Q: The target is a tautomerase cis-CaaD-like domain-containing protein from Mycobacteriales.

Target sequence: MPLWNVYCAEGTYSNEEKRAFAEAITDIYASPANGIPDMAMPRFYVVVVFHDVRRDSLFIGGVARNDFVRFSIDHIAYAMPVELREPLLKFINKSIHPYVRDRGLDWEIHIDDTPLDQWTVQGMRPPDPGSEQMKRWIDENKPSKPMPSAAATA

Starting minibinder: DKEIKKQLKKLIKKAIKKKNLSLAIMAIAFLVNLADDDGDEDDIKDIKKFLKKLFSKAKDNKKKLYQKLKNLNFNLSGEGSKKIFKIVKKLA

A: Every structure and binding effect discussed here is computed, not measured.

Q: The first variant combines F30Y and N71T. The binder's F30, in helix 2, rests against target I36, L84, P87 and L88, while N71, in helix 4, grazes the target's A33–G35 loop. Is it worth pursuing for binding?

A: No, it is predicted to bind worse, and no reliable pose emerges. Tyrosine's hydroxyl may suit that hydrophobic patch poorly, though N71T could also be responsible.

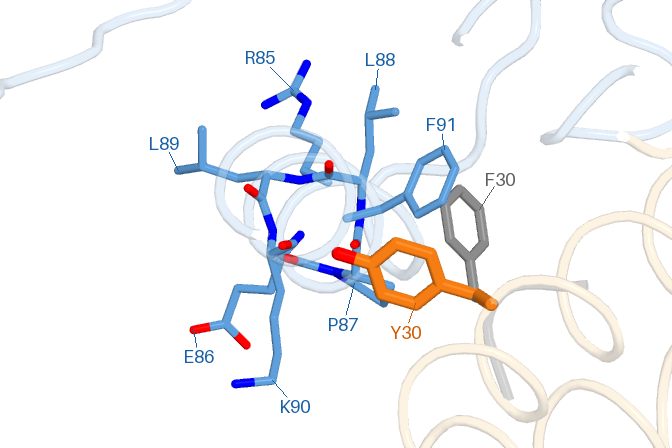
F30Y, laid onto the earlier pose near target P87, L88 and F91, with the old side chain gray, the new one orange and target residues blue. Only one of the repeated predictions is pictured each time, with dashes for its possible hydrogen bonds; only those that persist from model to model count as bonds in the text.

Q: The binder's L8, in helix 1, touches target P87. How does predicted affinity respond to L8A?

A: It falls, and the binder's placement becomes uncertain. Alanine is probably too short to cover the proline ring.

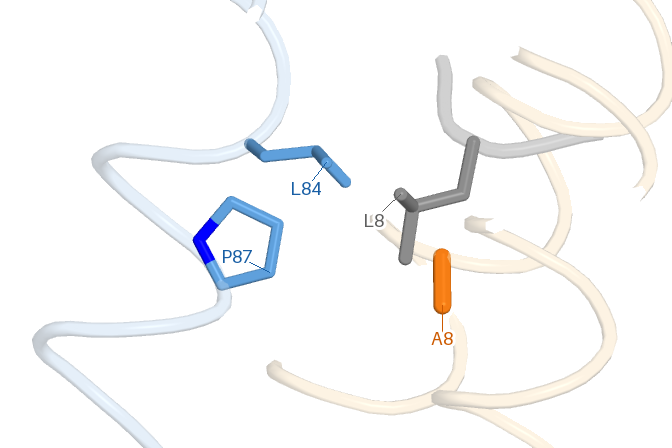
L8A beside target L84 and P87.

Q: Does binding survive I4S, S22F and F30L intact? The binder's I4 contacts target P87 and K90, S22 hydrogen-bonds to target D38, and F30 covers the hydrophobic patch.

A: No, predicted binding weakens, with no dependable pose. Two hydrophobic side chains shrink and a hydrogen-bond donor disappears, so any of the three could matter.

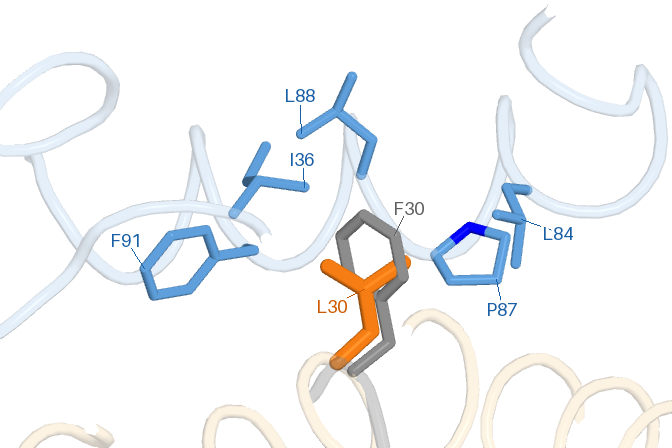
F30L among target I36, L84, P87, L88 and F91.

Q: Should M26L, A29R and F30V together be considered a gain-of-binding variant? The binder's M26 meets target P81 and L84, A29 brushes G35 and P37, and F30 lies on its patch.

A: No, the variant is predicted to lose binding, and its pose is unresolved. Less bulk and an added charge may both suit this nonpolar surface poorly.

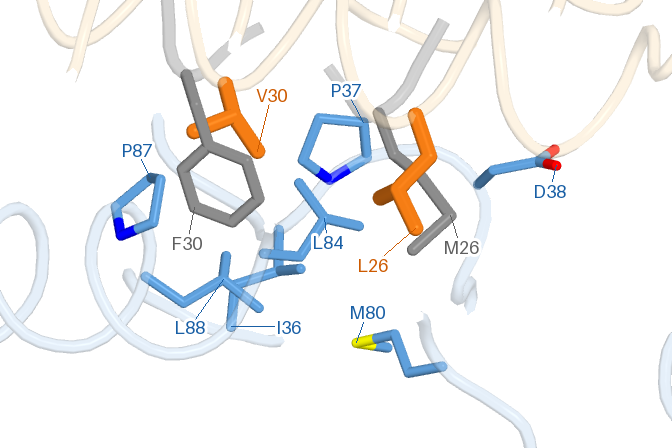
F30V and M26L near target I36, P37, L84 and L88.

Q: Is A29F alone worth pursuing? This helix 2 alanine only just reaches target G35 and P37.

A: Yes, it is predicted to bind far better and becomes the best design so far. F29 nestles against target I36, P37 and F91, apparently filling space that alanine leaves empty. The binder's D37 also gains a salt bridge to target K94.

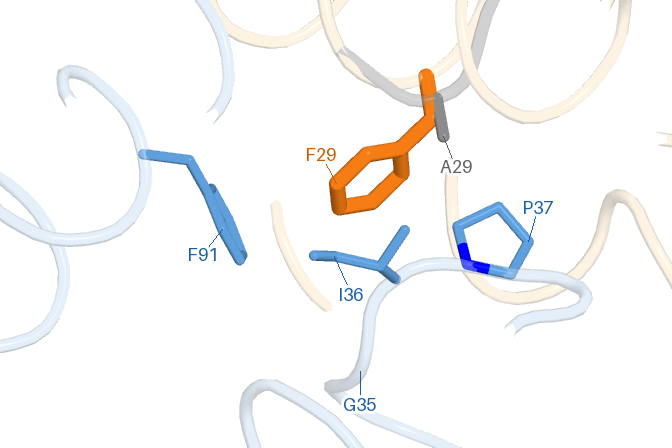
A29F with target G35, I36, P37 and F91.

Q: On that background, what do I4F, F30V and N33Y do to predicted affinity? The binder's I4 touches target E86, P87 and K90, while F30, besides its patch, shares target F91 with N33.

A: It falls sharply, and no trustworthy pose remains. Losing the ring at 30 is a plausible cause, but the two added rings could also contribute.

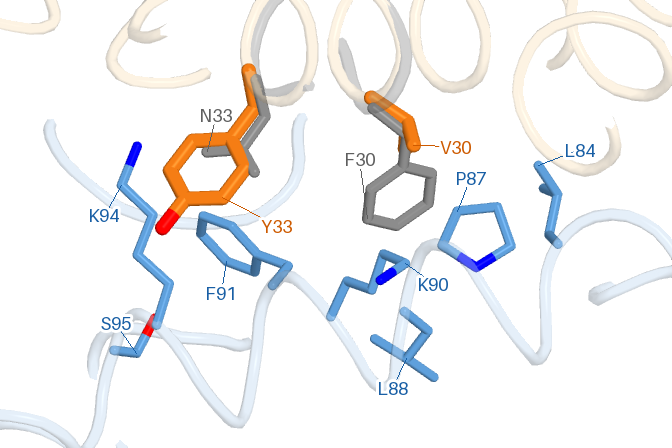
F30V and N33Y, laid onto the earlier pose near target L88, K90, F91 and K94.

Q: Does binding survive D1I with F30V? The binder's D1 forms a salt bridge with target K90, and F30 spans I36, L84, P87, L88 and F91.

A: No, predicted binding weakens greatly. I1 still touches K90 but cannot pair with its charge, and V30 reaches only P87 and L88. Both losses probably hurt, although binder F29 picks up target G35.

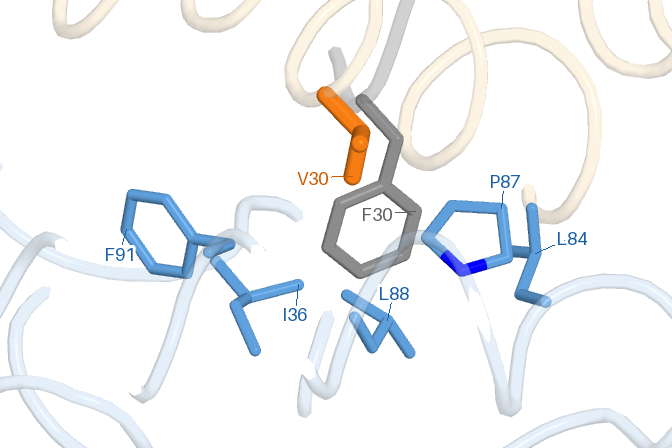
F30V facing target I36, L84, P87, L88 and F91.

Q: Do L8F, N71H and N75I make a gain-of-binding variant? The binder's L8 sits on target P87, N71 now hydrogen-bonds to the backbone of target G35, and loop residue N75 has no lasting partner.

A: No, the prediction is a large loss, without a credible pose. Crowding at 8 or a disrupted hydrogen bond at 71 might explain it.

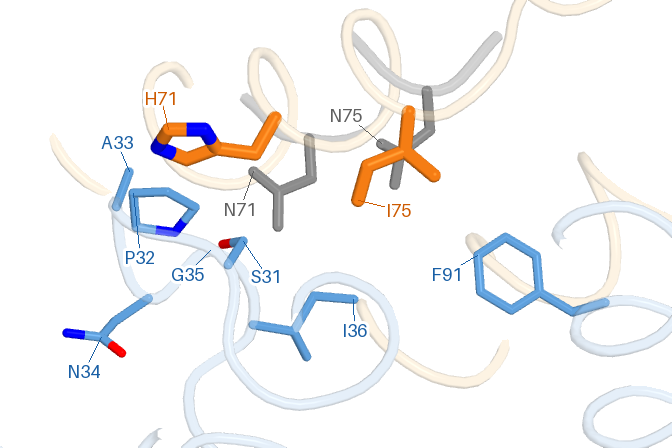
N71H and N75I by target A33, N34 and G35.

Q: Is the S22H, F29Y and N75H variant worth pursuing? The binder's S22 bonds to target D38, F29 contacts I36, P37 and F91, and N75 is unengaged.

A: No, it is predicted to bind worse. H22 keeps the D38 hydrogen bond, Y29 keeps the ring contacts and adds a bond to target N34's backbone, and H75 skims N34. These contacts do not explain the decline.

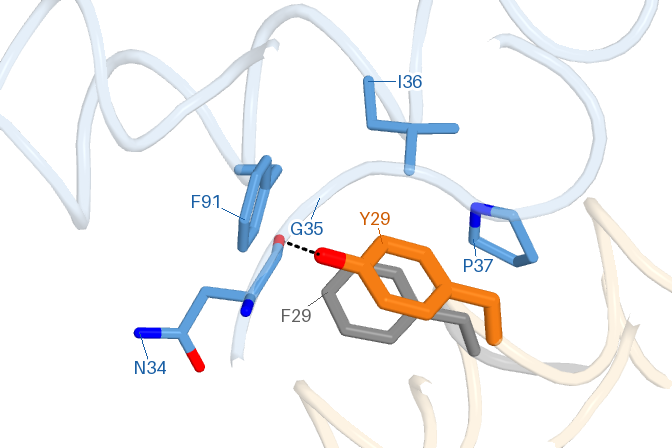
F29Y near target N34, I36, P37 and F91.

Q: Describe the change in predicted affinity from F29A with K53E. The binder's F29 lies against target I36, P37 and F91, while K53, in helix 3, makes no persistent contact.

A: Predicted affinity falls. A29 retains only P37, binder I25 loses its contact with that proline, and E53 remains uninvolved. The missing ring is the likely cause, consistent with A29F alone.

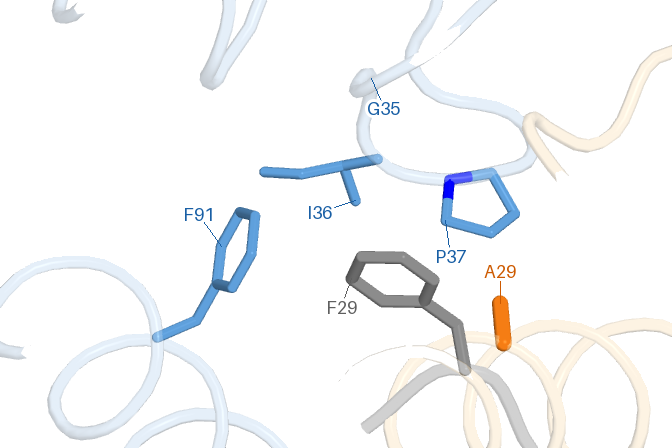
F29A opposite target I36, P37 and F91.

Q: Does binding survive L8F by itself, replacing the leucine on target P87?

A: No, it is predicted to weaken severely, even though F8 touches both L84 and P87 on the target. Since alanine also fares worse, this spot seems to need leucine's intermediate size and shape.

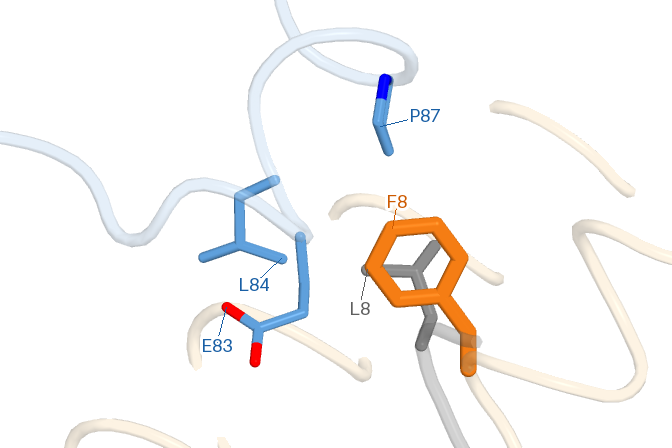
L8F alongside target E83, L84 and P87.

Q: Do I4Y, F29Y and N75A yield a gain of binding? The binder's I4 meets target E86, P87 and K90, F29 meets I36, P37 and F91, and N75 has no stable contact.

A: No, predicted binding drops steeply. Y4 loses E86, and binder L34 loses target K90. Y29 keeps its neighbors, and A75's backbone hydrogen-bonds to target N34. Tyrosine may be too bulky at 4, but its effect is not isolated.

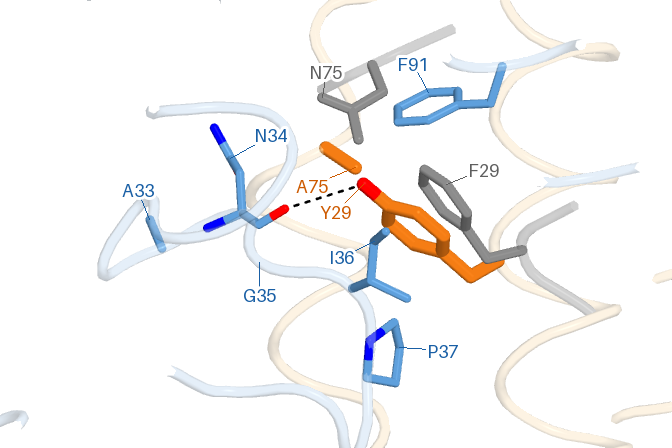
F29Y and N75A around target N34, I36, P37 and F91.

Q: Are I4R, M26F and L34Q worth pursuing together? Here the binder's I4 contacts target E86, P87 and K90, M26 contacts M39 and L84, and L34 contacts K90.

A: No, the variant is predicted to bind far worse. R4 forms a salt bridge with E86 but leaves P87 and K90, Q34 hardly reaches the target, and F26 adds target I36. Binder L11 and N33 also gain contacts, but lost hydrophobic packing may outweigh these additions.

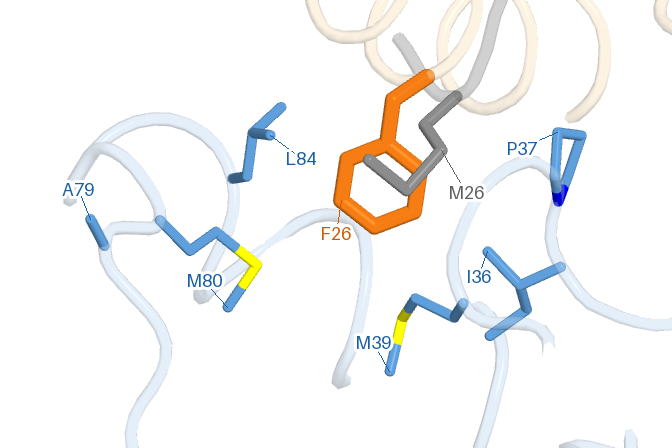
M26F near target I36, M39 and L84.

Q: How does predicted affinity change with N33F and D37E? In binder helix 2, N33 touches target F91 and D37 pairs with target K94.

A: It rises, making this the best design so far. F33 lies against K90, F91 and K94, and E37 keeps the salt bridge, though binder L34 loses K90. The ring probably suits F91 and the lysines' hydrocarbon stems, but the longer acid may help too.

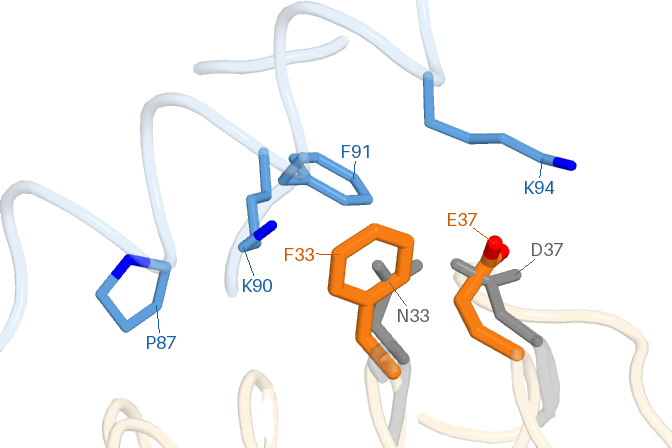
N33F and D37E with target K90, F91 and K94.

Q: Does binding survive adding L23I, M26I and L76Y? In this design, binder L23 touches target P81, M26 touches I36, and loop residue L76 grazes F91.

A: Yes, predicted binding improves, and all three are carried forward. The isoleucines keep those partners, while Y76 hydrogen-bonds to target S95's backbone. Binder Q7, L11 and N71 gain contacts with target E83, P81 and P37, respectively, suggesting a closer overall fit that no single change can claim.

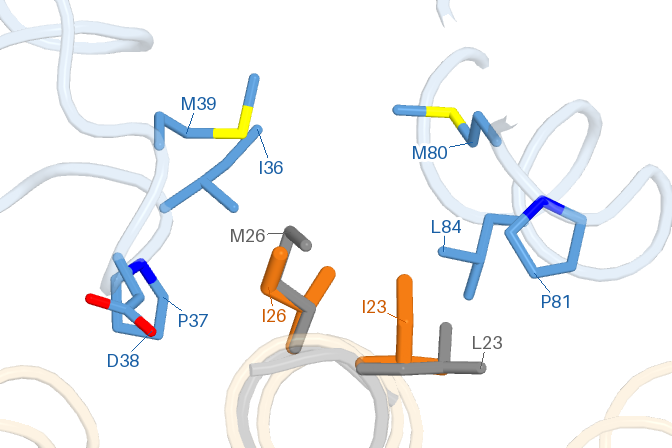
M26I and L23I near target I36, P81 and L84.

Q: Should I4E, I26Y and N75K count as a gain-of-binding variant? The binder's I4 rests on target E86, P87 and K90, I26 rests on I36, and N75 brushes N34.

A: No, it is predicted to lose binding heavily. E4 pairs with K90 but sits near the like-charged E86, and binder D1 loses its K90 bridge while Q7 loses target E83. Y26 trades I36 for P37, D38, M39 and L84, bonding to D38's backbone, and K75 touches N34. Repulsion and competition for K90 may contribute.

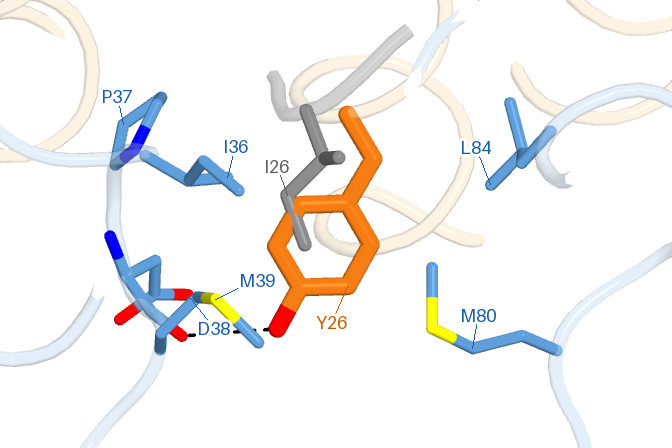
I26Y among target I36, P37, D38, M39 and L84.

Q: Is the K2N, K64D and K68R variant worth pursuing? The binder's K2 and K64 have no regular target contact, while K68, in helix 4, forms a salt bridge with target D38.

A: Yes, it is predicted to bind better and is kept. R68 maintains the bridge, and binder S22, I25 and I26 now also press against D38. Arginine's broad charged tip may settle that loop, though N2 and D64, still without contacts, could act indirectly.

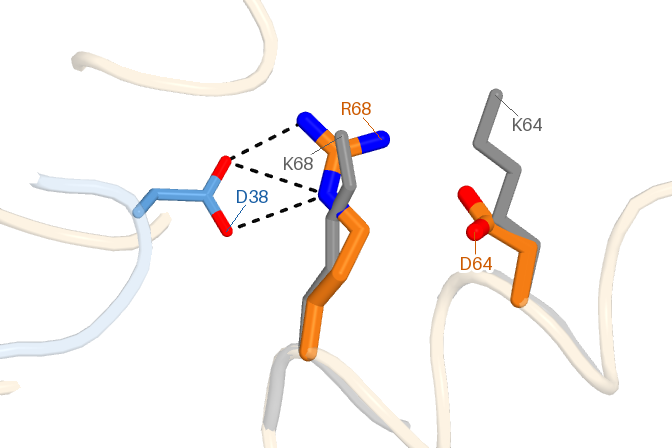
K68R and K64D with target D38.

Q: Which design is best overall?

A: That last variant, which carries K2N, L23I, M26I, A29F, N33F, D37E, K64D, K68R and L76Y. It is predicted to bind far better than the start, with a confidently modelled interface.

Final sequence: DNEIKKQLKKLIKKAIKKKNLSIAIIAIFFLVFLADEDGDEDDIKDIKKFLKKLFSKAKDNKKDLYQRLKNLNFNYSGEGSKKIFKIVKKLA

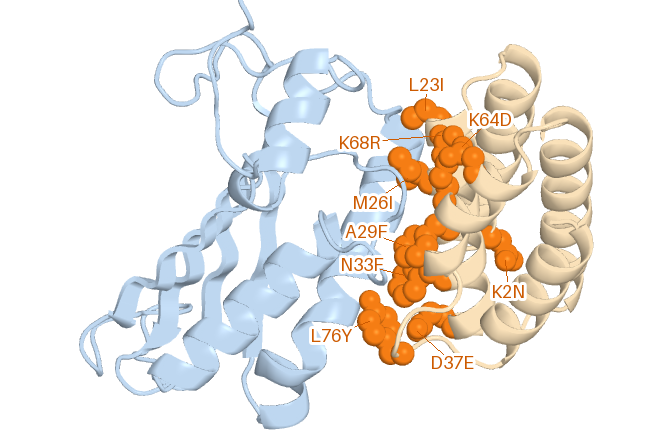
The final complex, with the target pale blue, the binder pale orange and side chains that differ from the start as orange spheres.

Q: What does this target want from a binder?

A: The predictions favor a hydrophobic center on binder helix 2, with phenylalanines at 29, 30 and 33 covering target I36, P37, L84, P87, L88 and F91. The evidence is clearest at 29, where the change stands alone. Beside them, they favor aliphatic residues: I4 and L8 on target P87, I23 on P81 and I26 on I36.

At the edges, the favored design matches charges, pairing binder D1 with target K90, E37 with K94 and R68 with D38. Binder S22 and N71 add hydrogen bonds to target D38 and the G35 backbone.

The predictions disfavor alanine or phenylalanine at 8. Every variant replacing I4 or F30, or putting tyrosine at 29 or a ring at 26, also fares worse, though always alongside other changes. Extra contacts alone do not ensure better predicted binding, especially when they cost existing packing or bring like charges together.